A helical glutamate is the most distinctive residue of this site on a MerR family DNA-binding transcriptional regulator from Nocardiopsaceae. The starting design, a 93-residue minibinder, surrounds it with tyrosine, phenylalanine, leucine and lysine side chains.

Target: MERLLTPREASRVLGVDPKTLIRWEGEGRLMSLRTLGGHRRYPRTLVEQLAVPVPPLEEVVSTLRQVHDRALEIGAREEAATIARLMAVLDAEG

Starting binder: SKEAKENLKEFIDSLIEYNKKHGVDVDPSGDWDRDDPKRLFIDFLDYLFDKLREYAREHGEEDGFFSDSDFRYLKVTLLRVFDKLLDRYERDQ

Folding the sequences together gives this model.
Amino acid sequence: MERLLTPREASRVLGVDPKTLIRWEGEGRLMSLRTLGGHRRYPRTLVEQLAVPVPPLEEVVSTLRQVHDRALEIGAREEAATIARLMAVLDAEG
Amino acid sequence: SKEAKENLKEFIDSLIEYNKKHGVDVDPSGDWDRDDPKRLFIDFLDYLFDKLREYAREHGEEDGFFSDSDFRYLKVTLLRVFDKLLDRYERDQ
């Protein structure tokens, strides 16, 4: 089981205020899970990965290709086509 | 570039059509604009990754290189990249 961090713990790792985490989640920069009581929790590995710079686009495209190929294997052709469109967007940037 | 903006628009349109067709609308809180491109992308990724996980479970491939933590990492990474693309698109309008 992956360890879940409280907002306070996650903010300490990222060096930001807990309210910033909520704002980042609203902006799509961070994802959270909810407890039964509705309190936010953040997977530790996700928080630690977010503290690292975004990988080069070439690596992102390579990973997307693996997802695309897997989607084709399972017959998820519409999803594969959508991933291919995203790869085309990233290739035009790079 | 102009081509990149057009490709991005087409991608967002395809997300809209895909999510609408498959009923992938998971805004339970109402905190998100349903037409928000980042939300559309999150919903698509969640749906796709669930399909991939289900297939792997059914075929005994749960130990592949797409673990739950790999999917979460990829999702966050893609959202960070997508956010940068959206910023570029808005500035160039």
């Amino acid at each position: 089981m992956e360890r879940l961090l409280t907002p306070r713990e996650a903010s300490r790792v990222l060096g930001v205020d807990p309210k910033t985490l909520i704002r980042w989640e609203g902006e799509g920069r961070l994802m959270s899970l909810r407890t039964l009581g509705g309190h936010r929790r953040y997977p530790r590995t996700l928080v630690e990965q977010l503290a690292v710079p975004v990988p080069p686009l070439e690596e992102v495209v390579s990973t997307l290709r693996q997802v695309h190929d897997r989607a084709l294997e399972i017959g998820a052709r519409e999803e594969a086509a959508t991933i291919a469109r995203l790869m085309a967007v990233l290739d035009a940037e790079g | 570039s102009k081509e990149a903006k057009e490709n991005l628009k087409e991608f967002i349109d395809s997300l809209i059509e895909y999510n609408k067709k498959h009923g992938v609308d998971v805004d339970p809180s109402g905190d998100w604009d349903r037409d928000d491109p980042k939300r559309l992308f999150i919903d698509f990724l969640d749906y796709l990754f669930d399909k991939l996980r289900e297939y792997a479970r059914e075929h005994g491939e749960e130990d592949g290189f797409f673990s739950d933590s790999d999917f979460r990492y990829l999702k966050v990474t893609l959202l960070r990249v997508f956010d940068k693309l959206l910023d570029r698109y808005e500035r160039d309008q």

All structures and effects come from comparing computed complexes, and none is measured. Substitutions are always in the binder, and each candidate is built from the incumbent, the best design so far.

## Candidate 1

N7K and F11L alter helix 1, where Asn7 touches target Val89 and Phe11 lies against target Thr82, Arg85 and Leu86. Once they are introduced, the predicted interaction strengthens, and both are kept. Lys7 adds target Ala88, Leu11 trades target Thr82 for Val89, and binder Ser14 gains a hydrogen bond to that threonine. A smaller side chain at 11 may seat the helix better, though neither substitution is tested alone.

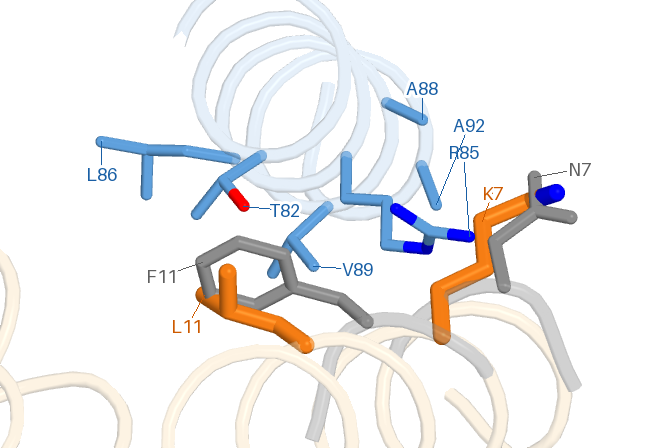
N7K and F11L near target Arg85, Leu86, Ala88 and Val89, with old side chains gray, new ones orange and target residues blue. Dashes in these pictures mark polar contacts in a single prediction; the description keeps to bonds found in a majority of the models.

## Candidate 2

E10R replaces a glutamate that grazes target Arg85, and F65I a loop phenylalanine resting on target Gln66, Val67 and Arg70. Compared with the incumbent, the pair produces roughly equivalent modelled binding and is set aside. Arg10 remains peripheral and Ile65 keeps only target Arg70, suggesting that the ring's wider coverage adds little.

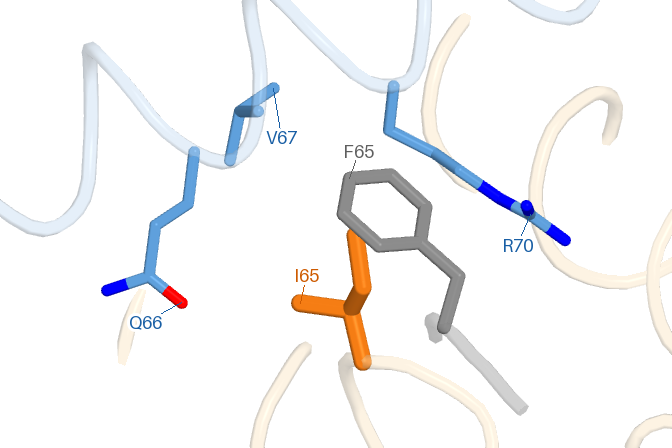
F65I beside target Gln66, Val67 and Arg70.

## Candidate 3

E61N and R88K change the salt-bridge partners of target Arg70 and Glu93, respectively. They are expected to leave affinity essentially intact, so the incumbent stands. Lys88 preserves its bridge, while Asn61 loses steady contact, implying that the loop's bridge is dispensable.

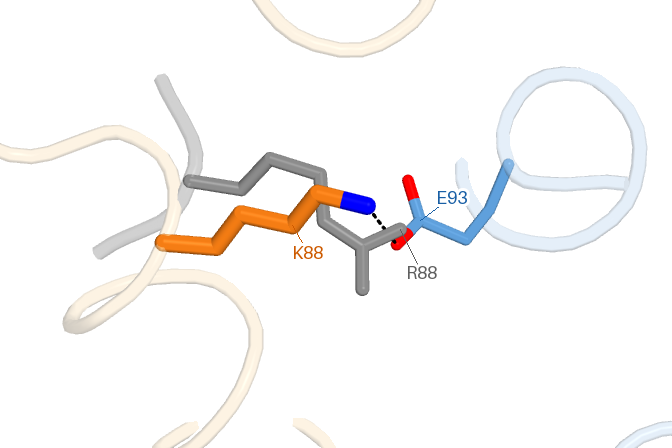
R88K opposite target Glu93.

## Candidate 4

I42L in helix 2 and D70E in helix 3 replace residues with no consistent target contact. In the predictions, they appear to boost binding, and both carry forward. Leu42 reaches target Glu2, Glu70 stays unengaged, and helix 3 gains contacts with target Met31, Thr45 and Leu46. Leucine's different branching may improve the fit, but its share cannot be separated.

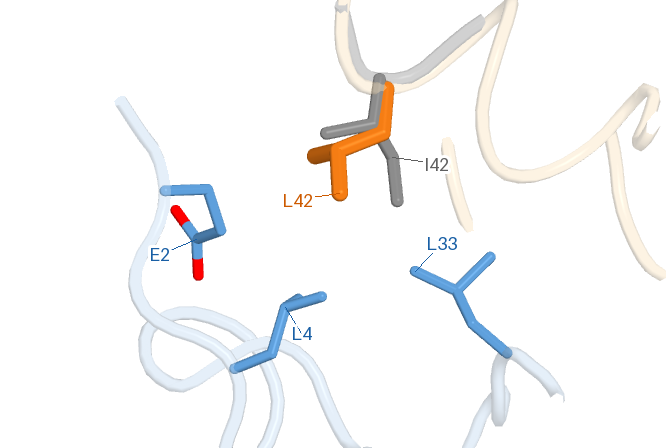
I42L near target Glu2, Leu4 and Leu33, with the old binder overlaid on the new pose.

## Candidate 5

Y55D replaces a tyrosine touching target Ile74, and T77L a threonine touching target Pro55. With both in place, the binder approximately matches the incumbent in prediction, and neither is retained. Asp55 still meets the isoleucine, while Leu77 extends to target Val54 and Val60. Losses elsewhere, including binder Tyr89's hydrogen bond to target Glu93, may offset the extra packing.

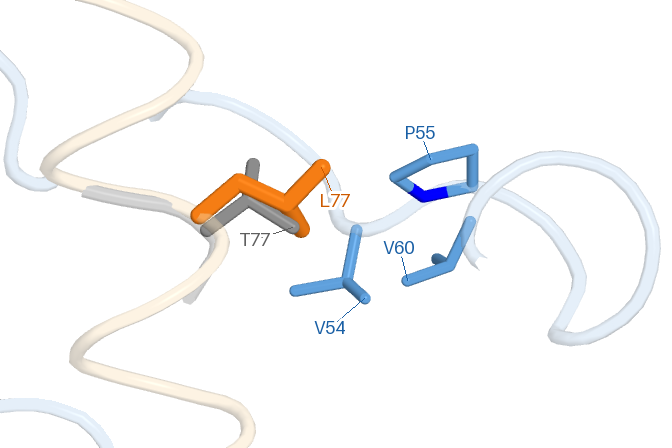
T77L among target Val54, Pro55 and Val60.

## Candidate 6

D83E and L85M alter helix 3, where Asp83 contacts target Met31 and Leu85 contacts target Val89, Leu90 and Glu93. The computed effect is unfavorable, and the incumbent remains. Glu83 disengages, Met85 exchanges target Glu93 for Leu86, and contacts with target Met1 and Glu2 are lost. The longer side chains may fit less well here.

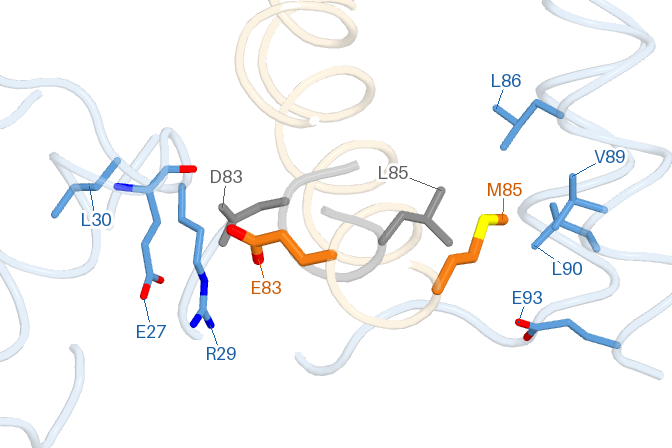
D83E and L85M with target Glu27, Arg29, Leu86, Val89, Leu90 and Glu93.

## Candidate 7

R72H replaces an arginine against target Thr45, and K75R a lysine salt-bridged to target Glu2. Once they are introduced, the modelled interaction weakens, and both are dropped. The binder shifts, with His72 only brushing target Arg29 and Leu46, and Arg75 hydrogen-bonding to the backbone of target Gly28. The lost bridge may explain the decline, even though position 75 stays positive.

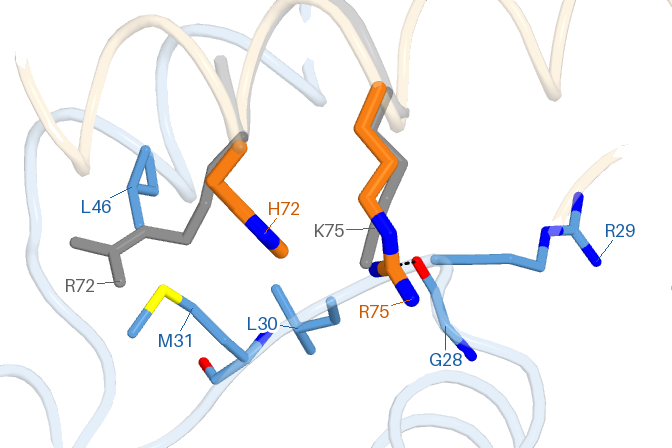
R72H and K75R near target Gly28, Arg29 and Leu46, with the old binder overlaid on the new pose.

## Candidate 8

Y18H changes a hydrogen-bond partner of target Glu79, and L79D a leucine nestled against target Met31 and Pro43. Relative to the incumbent, they produce looser predicted binding and are discarded. His18 keeps the hydrogen bond, but binder Asp79 loses its contacts and the pose moves. Placing a carboxylate against nonpolar groups is the likelier cause.

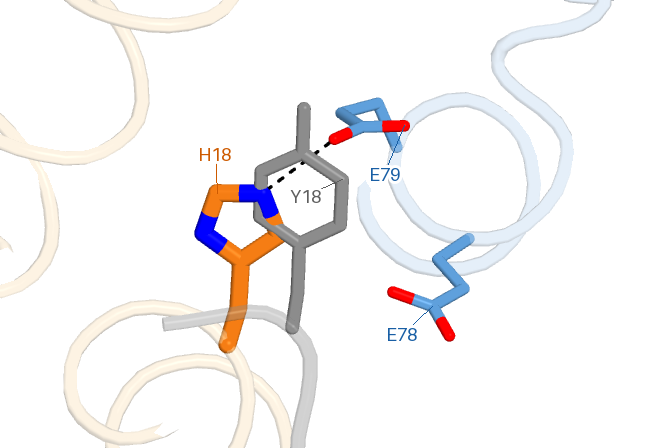
Y18H beside target Glu78 and Glu79.

## Candidate 9

R72K and K75M replace the arginine at target Thr45 and the lysine paired with target Glu2. They are expected to lower affinity and are not adopted. Each new side chain only skims its predecessor's partner. Neutral methionine cannot form the salt bridge, which again suggests that this pairing matters, although position 72 also changes.

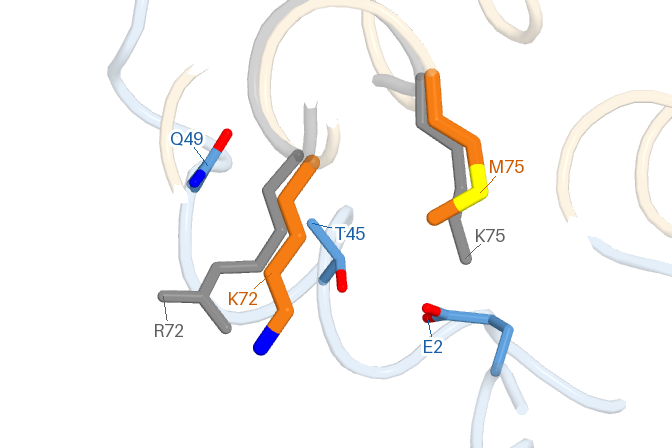
R72K and K75M near target Glu2, Thr45 and Gln49.

## Candidate 10

Y55L replaces the tyrosine at target Ile74. R80W replaces an arginine that touches target Leu46 and Val54 and hydrogen-bonds to the target backbone at Gln49, Leu50 and Val52. As modelled, the pair appears to compromise binding severely and is rejected. Leu55 retains its contact, whereas Trp80 lies against target Gly28, Met31 and Val54, bonding to the glycine's backbone. Its indole probably cannot replace arginine's spread of hydrogen-bond donors.

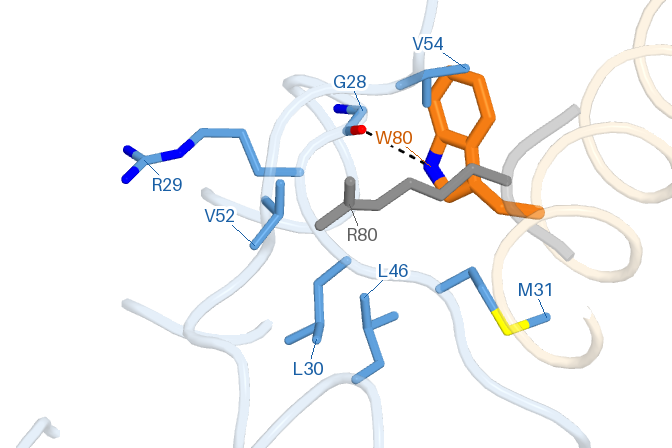
R80W amid target Gly28, Met31, Leu46, Val52 and Val54.

## Candidate 11

L42F and K75D change residues that both touch target Glu2, the lysine through a salt bridge. With these in place, the binder is predicted to underperform the incumbent, which stays. Neither new residue holds a stable contact. Asp75 may repel the glutamate, and Phe42 may be too bulky.

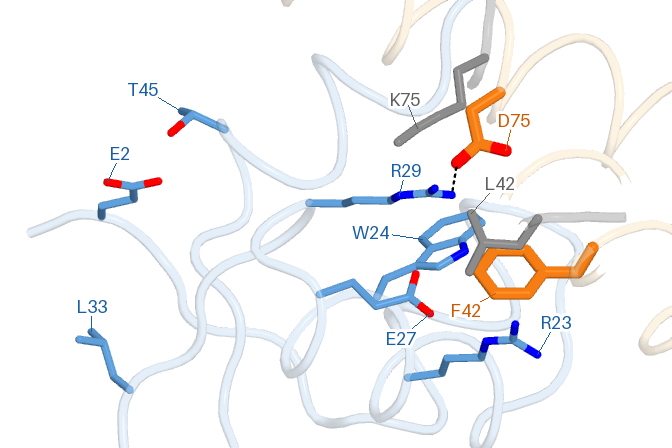
L42F and K75D with target Glu2, Trp24, Leu33 and Thr45.

## Candidate 12

A4L enlarges a helix 1 residue touching target Ala92 and Glu93, while V76A trims a helix 3 residue touching target Thr45, Leu46 and Gln49. The computed effect is favorable, and both join the incumbent. Binder Leu4 adds target Val89, Ala76 keeps only target Gln49, and Lys75 gains target Thr45. Greater hydrophobic coverage, relief of crowding, or both could be responsible.

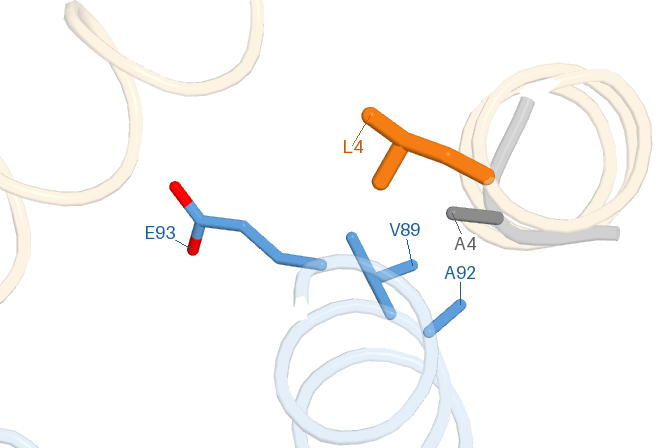
A4L against target Val89, Ala92 and Glu93.

## Candidate 13

D35N and F66L fall in loops, where Asp35 lacks a regular partner and Phe66 touches target Thr63. Once they are introduced, the predicted interaction persists largely unaltered, and neither is kept. Asn35 remains unengaged and Leu66 loses the threonine, so that contact seems minor.

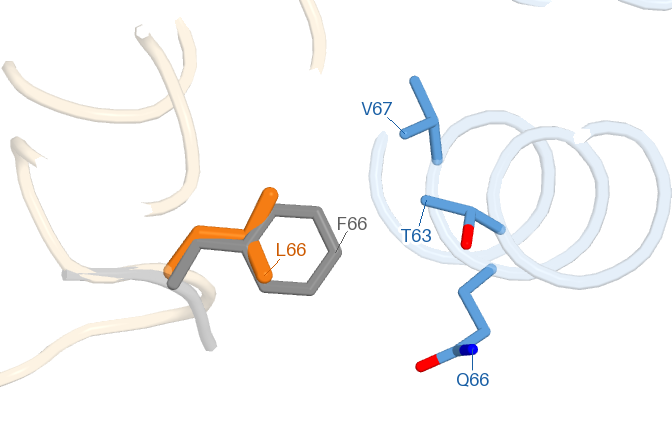
F66L near target Thr63, Gln66 and Val67.

## Candidate 14

N19M in helix 1 and R34K in a loop replace residues without lasting target contacts. They produce about the same computed binding as the incumbent, which is retained. The new side chains likewise find no partner, plausibly explaining the result.

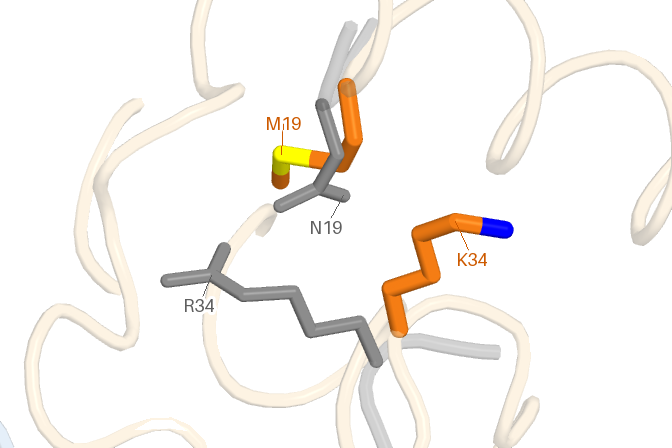
N19M and R34K, with no target residue close enough to show.

## Candidate 15

D35N changes the unengaged loop aspartate, and Y55S a tyrosine now touching target Arg70 and Ile74. They are expected to leave affinity about intact and are not carried forward. Asn35 makes no steady contact, and Ser55 still reaches the isoleucine, so the ring appears unnecessary.

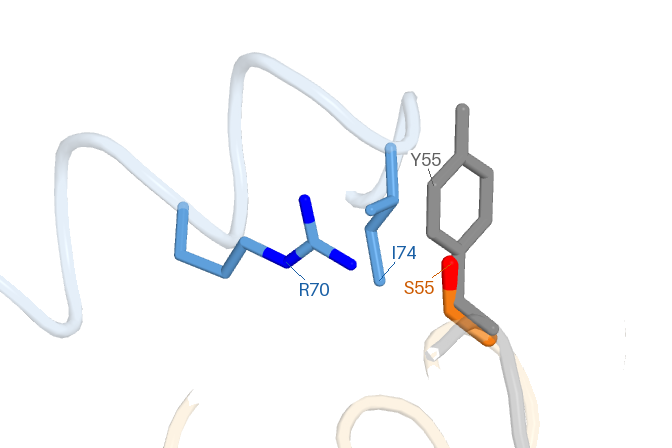
Y55S beside target Arg70 and Ile74.

## Candidate 16

D31L replaces a loop aspartate whose backbone hydrogen-bonds to that of target Leu36. R80F replaces the arginine now touching target Arg29, Leu46 and Val54 and bonding to the backbone of target Val52. In the predictions, the pair appears to compromise binding and is dropped. Leu31 keeps its backbone bond, but Phe80 touches only target Gly28. The ring's lack of a hydrogen-bond donor is a likely cause.

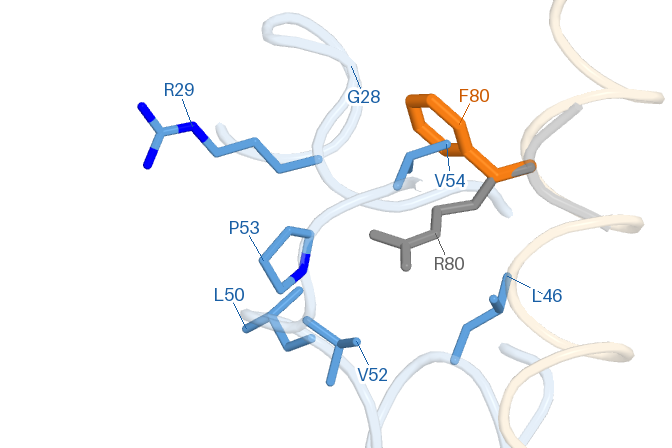
R80F among target Gly28, Arg29, Leu46, Val52 and Val54.

## Resulting design and target preferences

The best design is candidate 12, which carries A4L, N7K, F11L, I42L, D70E and V76A and is predicted to bind far better than the start.

Final binder: SKELKEKLKELIDSLIEYNKKHGVDVDPSGDWDRDDPKRLFLDFLDYLFDKLREYAREHGEEDGFFSDSEFRYLKATLLRVFDKLLDRYERDQ

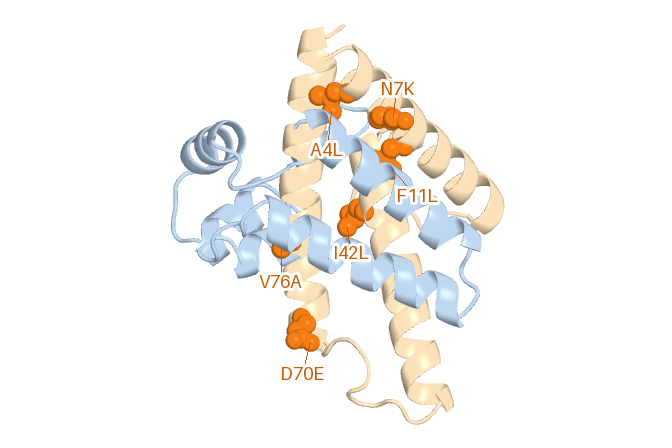
The final complex, with the target pale blue, the binder pale orange and side chains that differ from the start as orange spheres.

Because substitutions come in pairs, preferences at individual positions are inferences. Along binder helix 1, the predictions favor leucines at 4 and 11 and lysine's long chain at 7, gathered around target Val89. Binder Ser14, Tyr18, Lys21, His22 and Lys51 supply polar partners for the patch formed by target Glu78, Glu79 and Thr82, while binder Phe44 and Leu48 cover target Ile83. Most of this group is untested.

Toward the target's N-terminal half, the predictions favor leucine at binder position 42 and lysine at 75 beside target Glu2, a nonpolar residue at 79 against target Met31 and Pro43, and arginine at 80 to hydrogen-bond to the target backbone. A small alanine suits position 76.

Binder positions 10, 19, 34, 35, 55, 61, 65, 66, 77 and 88 tolerate change without evident gain. The predictions disfavor aromatic rings at 80, carboxylates at 75 or 79, other replacements of Lys75 that lose its salt bridge, and lengthening 83 and 85 together.